# Designing a minibinder against a plant phosphotransfer protein

How can a small helical protein hold a surface where greasy patches lie among polar groups? Leucine and phenylalanine offer nonpolar surface to bury, but the glutamines, serines and acids around them give up water when covered and need new hydrogen-bond partners. This is the problem posed by our target, a histidine-containing phosphotransfer protein from flowering plants (Mesangiospermae).

Target sequence: MLGLGAARLEADMNRLMALLFHQGVLDEQFMQLQQLQDESSPNFVSEVISIYFRESEKLLKNLRSLLLRADRECTDYTKIGIHLNQLMGSSSSIGAKRVRTVCLAFRAASEHSNWSGCLRSLEVLEHEYCYLKTKLHELFQMEQHRVMAAGARYHPALS

Starting minibinder, 89 residues: MSRFRAIIRQLLNDPELYRLVMSRAAEAIAAVEDDDDDDGDEDAEAIEEQFEEYIERYPGLLKLMSLDAVERLVDRILARVVEIVREAR

The predicted pose of the binder on its target:
Amino acid sequence: MLGLGAARLEADMNRLMALLFHQGVLDEQFMQLQQLQDESSPNFVSEVISIYFRESEKLLKNLRSLLLRADRECTDYTKIGIHLNQLMGSSSSIGAKRVRTVCLAFRAASEHSNWSGCLRSLEVLEHEYCYLKTKLHELFQMEQHRVMAAGARYHPALS
Amino acid sequence: MSRFRAIIRQLLNDPELYRLVMSRAAEAIAAVEDDDDDDGDEDAEAIEEQFEEYIERYPGLLKLMSLDAVERLVDRILARVVEIVREAR
């Protein structure tokens, strides 16, 4: 009986993964990251993704601050590009394909000192990031519940 | 071989972390070579090639990670690479 709950959750996780790949939110690099996790490191992927979320939110905050200055003519497009390169790199490492793609468009706008293009790209980037974060949290909630359902049939040996 | 060392040095840009990674790679190679098998040089090369392929995908994350987090990533990559090499035998 407990195995049926874990199997259902695994099926739901696979369906969410398939949806995220179909939408282009994730690419195959995310699967490679998942392959690094095993029973000796059951939280590995979630720990890596937590680092990504924490640092990405710092980068997004910095990007917004740079664009929403009182003096738009003093916008530091070089520093915007630096933050975008960092976010692109980390997004590639976890397989966040749509976030990476928006970073590319944003960087192109910043290279042309196109303030309104940068602002539009930032709004899209924030939307795509929030979607990714929401979906990965759903995935990790399913994983946590799946592990708990499977673990209920198994208890570590006594001391 | 020397290419492997150069790639790792470029990716990590930290002498302490470089030494840690090279030590862990040596341990992984030794663990595979303890099988009753006379293929030590081929195993080392296979591990290095596979590790290279995996680690080159993480430079963006490596820049954001603490030394402890990088150590865990490296250990997971090496464990997976050892699995792949053992399965190929």

All structures and changes in binding described here come from computation, not experiment.

The binder initially docks through helices 3 and 4. Its Y54, Y58, R76, I77 and R80 surround target L36, while its L61 lies against target V48, S93 and I94. Every replacement is made in the binder, and each mutant is compared with the parent, the best design so far.

## Y58F

Y58F is predicted to weaken binding greatly. The helix 3 ring still packs against target L33 and L36, but without its hydroxyl it cannot hydrogen-bond to Q29. Binder R76 gains a salt bridge to target E47 but lets go of L36, and binder L61 leaves target I94. In this parent, the hydroxyl may help steady the wider interface.

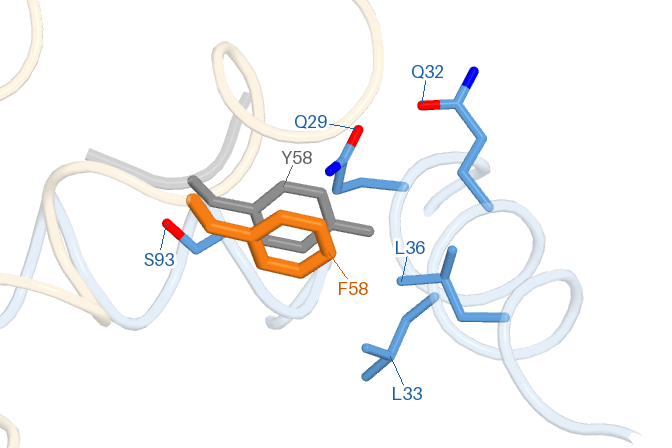
Y58F near target Q29, L33 and L36, with the old side chain gray, the new one orange and target residues blue. Here and below, any dashes link polar atoms that lie close in one sampled model; the description keeps to bonds found in a majority of the models.

## Y54Q/R57Y/R76A

Predicted affinity is much lower for Y54Q/R57Y/R76A, and the pose shifts. Q54 leaves target L36, and Y57 keeps contact with target Q29 and S93 but not Q32. On helix 4, A76 still touches target L36 and F44 but loses arginine's hydrogen bonds and its salt bridge to D38. That polar loss is a plausible cause, though it is not isolated.

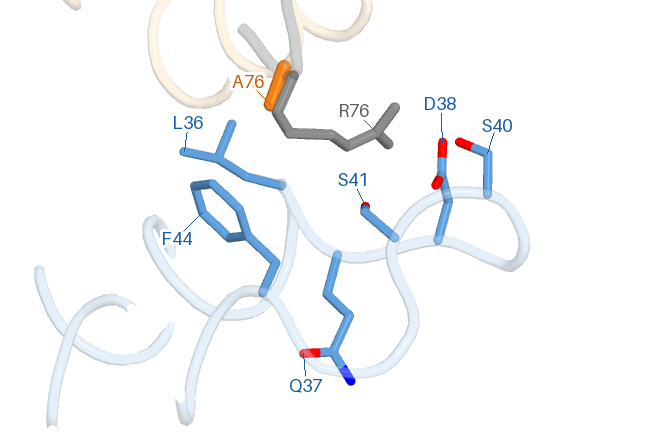
R76A beside target L36, D38, S41 and F44.

## Y54K

With Y54K, predicted binding is stronger. Tyrosine rested on target L36, whereas lysine only grazes Q32, and binder Y58 loses contact with target L33. However, binder R57 gains a hydrogen bond to target Q29, and the backbone of binder G60 gains one to target S93. A flexible side chain may let helix 3 settle better against these polar groups. This mutant becomes the parent.

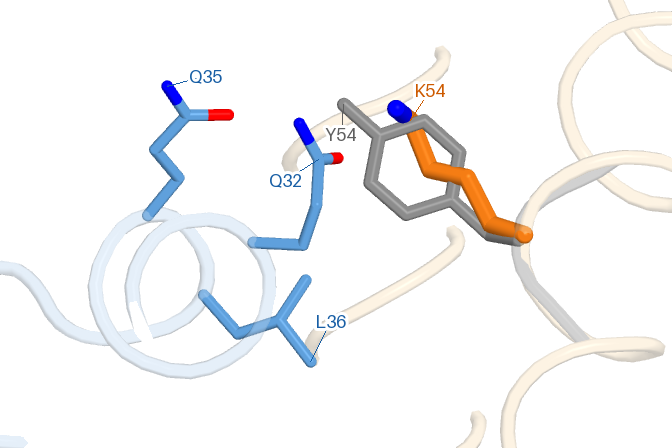
Y54K with target Q32, Q35 and L36.

## L61V/L64Y/E83K

L61V/L64Y/E83K is expected to hurt binding badly. The shorter V61 touches target S90 and S93 but loses V48, I94 and the backbone hydrogen bond to S93. Y64 stays against target E55 and adds a backbone hydrogen bond to target R54, while K83 removes a like-charge approach to target D38. These apparent gains may be outweighed by valine's poorer reach, although the effects cannot be separated.

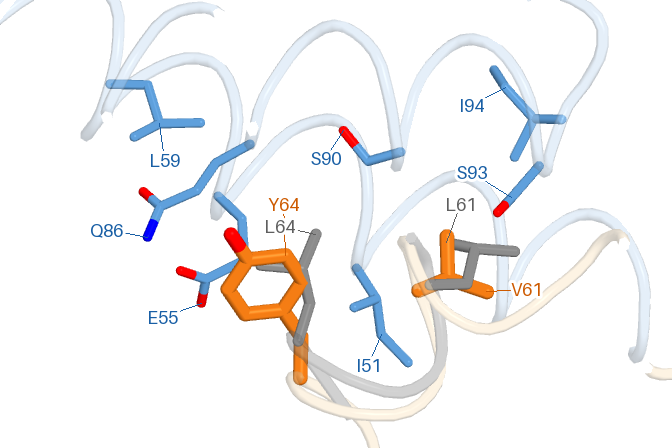
L61V and L64Y near target E55, S90, S93 and I94.

## I7A/P59G/A79V

Predicted affinity is higher with I7A/P59G/A79V. Positions 7 and 79 make no lasting target contact, and position 59 only brushes target S93 before and after. Yet binder Y58 regains packing on target L33, hydrogen-bonds to its backbone, and forms a backbone hydrogen bond to S93. Binder G60 loses its own bond to S93, and L61 leaves target V48 and I94.

Exchanging rigid proline for glycine may let helix 3 reseat, but no single replacement can take the credit. All three pass into the new parent.

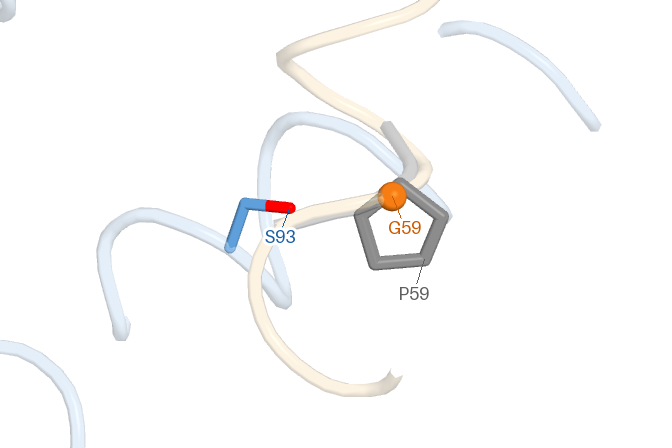
P59G next to target S93.

## R72L

R72L is predicted to be harmless, though no improvement. In this parent, R72 on helix 4 merely skims target F44. Leucine packs against that ring, a reasonable nonpolar match, but binder Y58 loses its backbone hydrogen bond to target S93. The changes may offset each other, and the parent keeps arginine.

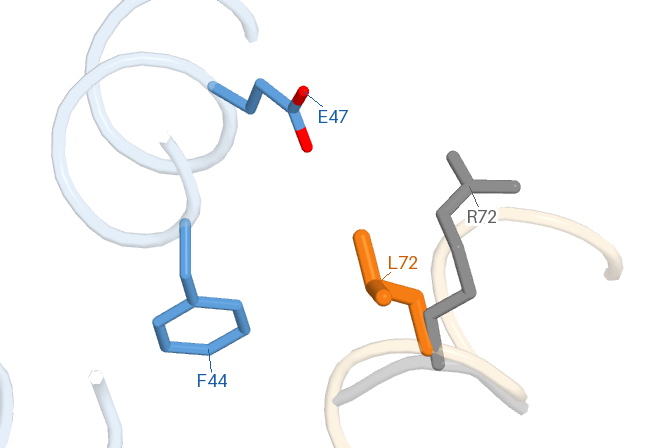
R72L with target F44 and E47.

## L11A/E48S/K63A

Predicted binding is weaker for L11A/E48S/K63A. None of these positions holds the target before or after, so the contacts do not explain the result. An effect on the binder's own fold is possible.

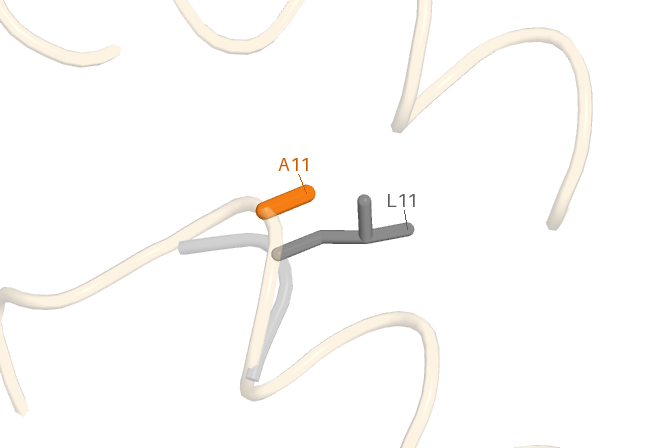
L11A, with no target residue close enough to be drawn.

## G60N

G60N is predicted to be very harmful. Glycine on helix 3 lightly touches target G89, S90 and S93. Asparagine packs on G89, but binder Y58 and L61 both lose their backbone hydrogen bonds to S93. The added side chain probably acts as a wedge where the two proteins need to approach closely.

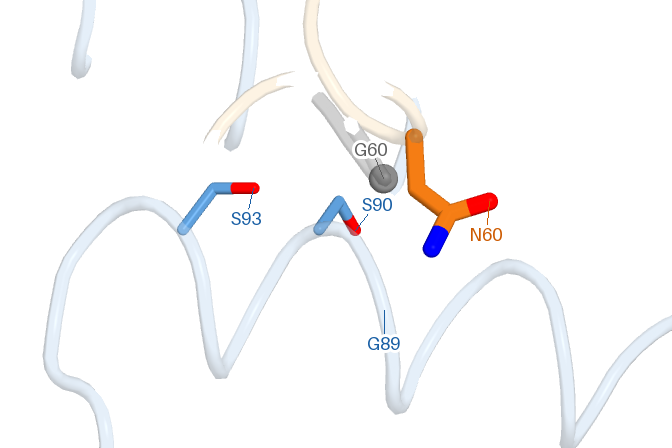
G60N facing target G89, S90 and S93.

## R57L/Y58R/G60A

Predicted affinity is far lower for R57L/Y58R/G60A, and no reliable pose emerges. In the parent, R57 lies against target Q29, Y58 covers L33 and L36, and G60 sits close to S93. Exchanging the ring for a charge and adding a methyl at position 60 could each disturb this fit, but the new contacts are unknown.

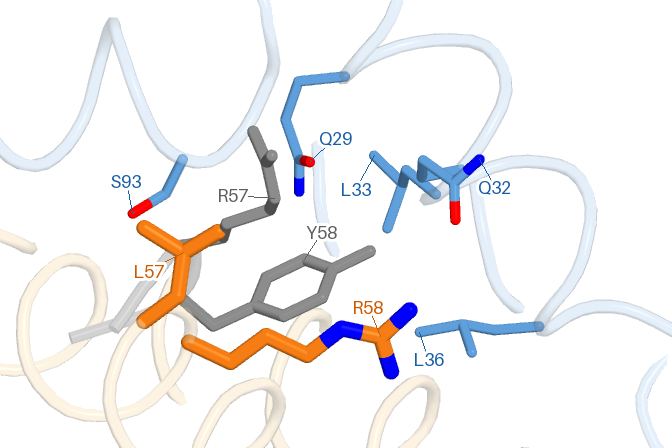
Y58R and R57L laid onto the parent's pose, near target Q29, L33, L36 and S93.

## K54R/I77E/R80E

K54R/I77E/R80E is predicted to weaken binding sharply, leaving the docking uncertain. The current parent's K54 hydrogen-bonds to target Q32, which arginine could in principle also do. The likelier trouble is on helix 4, where I77 and R80 pack on target L36. Glutamates there would crowd negative charge against a leucine, not far from the target's acidic D38.

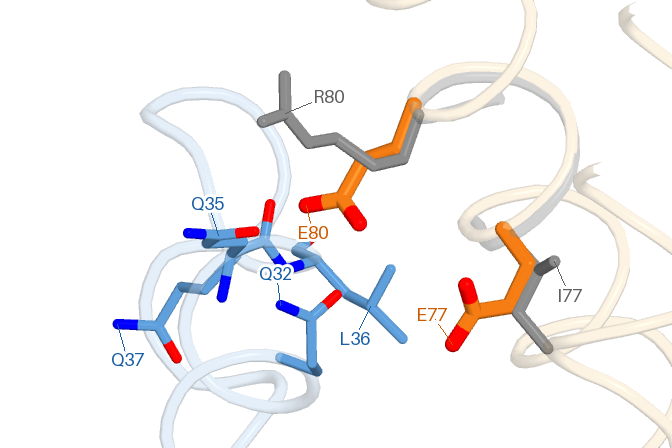
R80E and I77E laid onto the parent's pose, near target Q35, L36 and Q37.

## K54E/Y58N/R80E

For K54E/Y58N/R80E, predicted binding is much weaker, again without a dependable pose. The replacements reverse the charges of K54, which bonds to target Q32, and R80, which rests on target L36. Asparagine is also too small to reproduce the ring's coverage of target L33 and L36. Any of these could contribute.

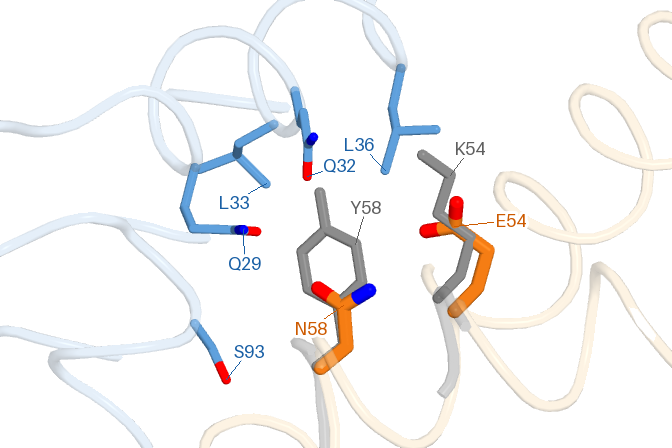
Y58N and K54E with target Q29, Q32, L33 and L36.

## K54L/G59P/L64M

K54L/G59P/L64M is expected to hurt binding. L54 cannot hydrogen-bond to target Q32, and M64 keeps target E55 while trading Q86 for S90. With proline back at position 59, binder Y58 loses its hold on target L33 and S93, while L61 returns to target V48 and I94, and M65 also reaches V48.

This largely undoes the rearrangement seen with I7A/P59G/A79V. It supports a role for glycine at position 59, without isolating it.

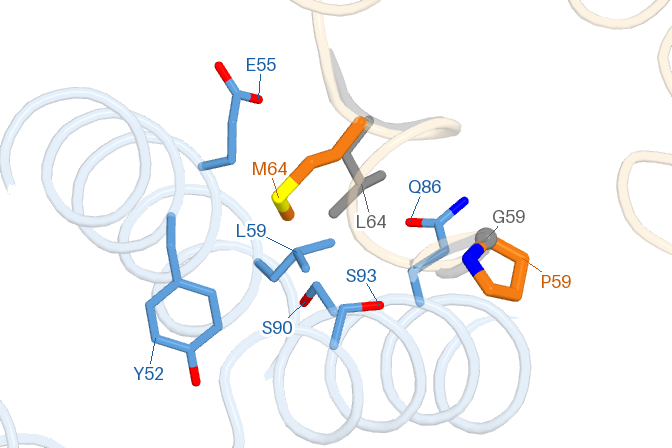
L64M and G59P near target E55, Q86, S90 and S93.

## D34A

Predicted affinity is essentially unchanged by D34A. Neither aspartate nor alanine at this helix 2 position engages the target, so the charge appears dispensable. The parent stays as it is.

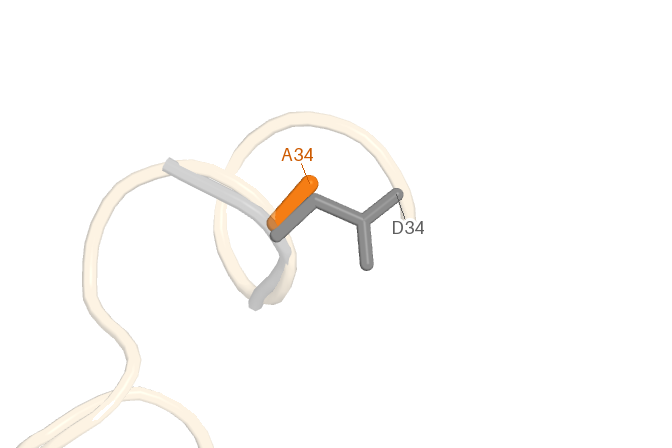
D34A, with no target residue within drawing range.

## Y58F in the current parent

This time Y58F is predicted to leave binding about the same. The hydrogen bonds to target Q29 and the L33 backbone disappear, but the ring packs against Q32, L33, L36 and S93. Its backbone bond to S93 survives, and binder G60 gains one too.

The same replacement carried a large predicted penalty in the starting design. Broader packing and backbone bonding may now compensate for the missing hydroxyl, so a group's value depends on its surroundings. The parent retains tyrosine.

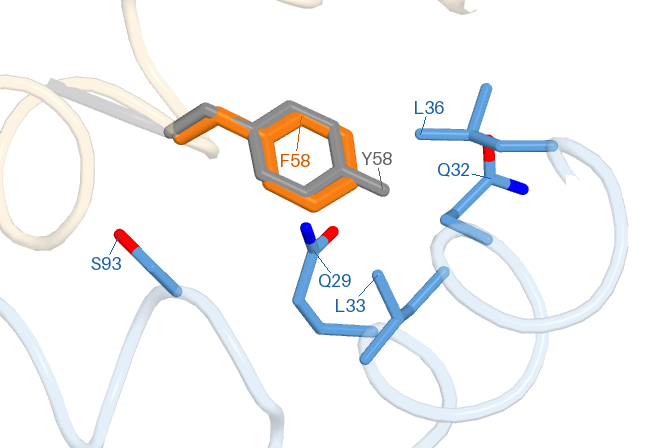
Y58F among target Q29, Q32, L33, L36 and S93.

## L61N/R76L/R80N

L61N/R76L/R80N is predicted to be highly harmful, and the mutant has no trustworthy pose. Parent L61 packs against target Y52, S90 and S93, while R76 and R80 lie on L36. Asparagines offer less nonpolar surface, and leucine cannot form the salt bridge that R76 makes with target D38. Both docking helices probably suffer.

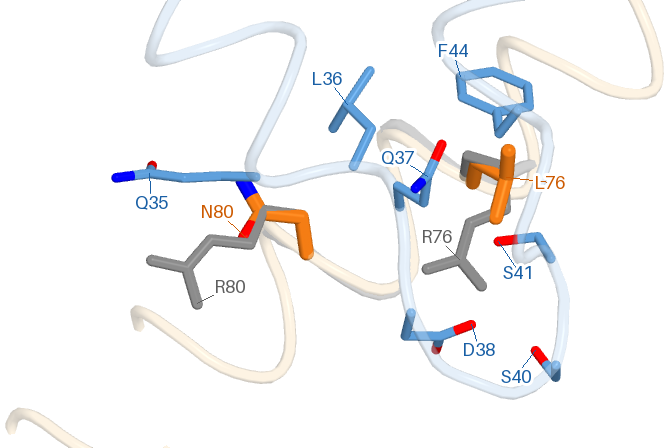
R76L and R80N laid onto the parent's pose, near target L36, D38 and F44.

## L61R/L64S/R80A

Predicted binding is far weaker with L61R/L64S/R80A, and its placement is unresolved. Arginine puts a long, charged group where leucine fitted against target Y52 and S90. Serine and alanine shorten the side chains that reached target E55 and Q86, and L36, respectively. Crowding and lost packing are both plausible.

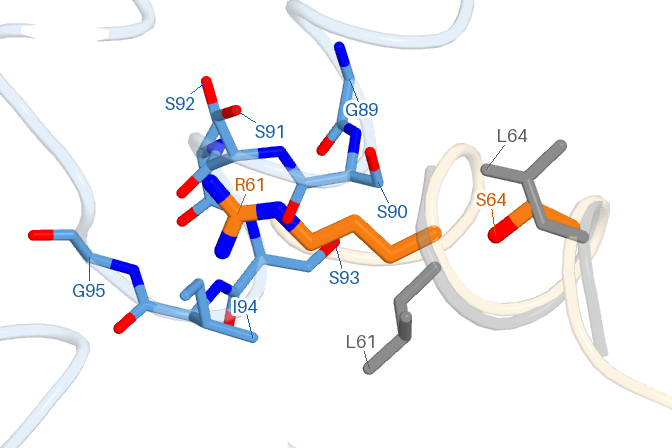
L61R and L64S laid onto the parent's pose, near target S90, S93 and I94.

## G60N/L61N/R76L

G60N/L61N/R76L is predicted to weaken binding severely, with no credible pose. It adds bulk beside target G89, makes the leucine facing Y52 polar, and removes the charge paired with D38. G60N alone already brings a large predicted loss, so this mutant says little about the other two replacements.

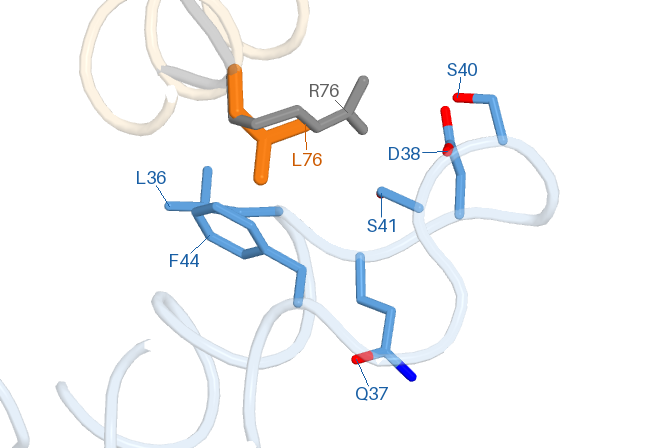
R76L laid onto the parent's pose, near target L36, D38 and F44.

## The best design

The best design carries I7A/Y54K/P59G/A79V. Its predicted affinity is much higher than that of the starting design, and its interface is modelled with confidence.

Final sequence: MSRFRAAIRQLLNDPELYRLVMSRAAEAIAAVEDDDDDDGDEDAEAIEEQFEEKIERYGGLLKLMSLDAVERLVDRILVRVVEIVREAR

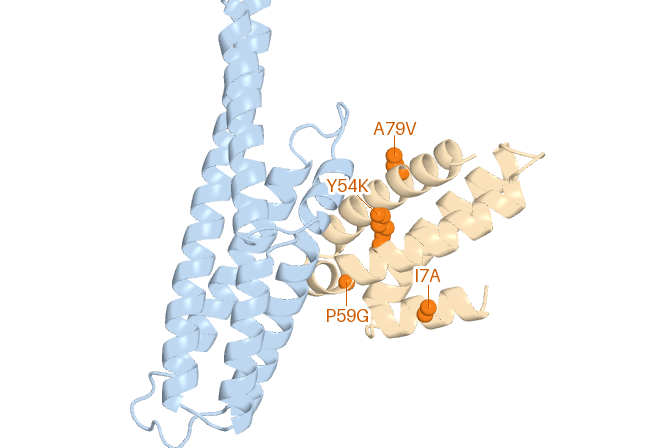
The whole final complex, with the target pale blue, the binder pale orange and side chains that differ from the start as orange spheres.

## What this target wants

On binder helix 3, the predictions favor an aromatic ring at position 58 over target L33 and L36. Tyrosine is the safer choice, since phenylalanine is tolerated in only one of the two backgrounds tried. They favor lysine over tyrosine at 54, beside target Q32, and glycine at 60, where a close approach appears to let the backbones of R57, Y58 and L61 bond to target S93. Glycine at 59 and leucines at 61 and 64 are also favored, though only on evidence from combined replacements.

On helix 4, the modelled interface uses L73 against target F44, and I77 and R80 against target L36. R76 suits the mixed surface, with its hydrocarbon stem available for packing and its charged tip for target D38. Changes at 76, 77 and 80 were never tested singly.

The predictions argue against bulk at 60, shorter or polar residues at 61, loss of the ring at 58 or the arginine at 76, and acidic side chains around target L36. Overall, they favor a binder that covers this leucine while keeping helix 3 close to target S93.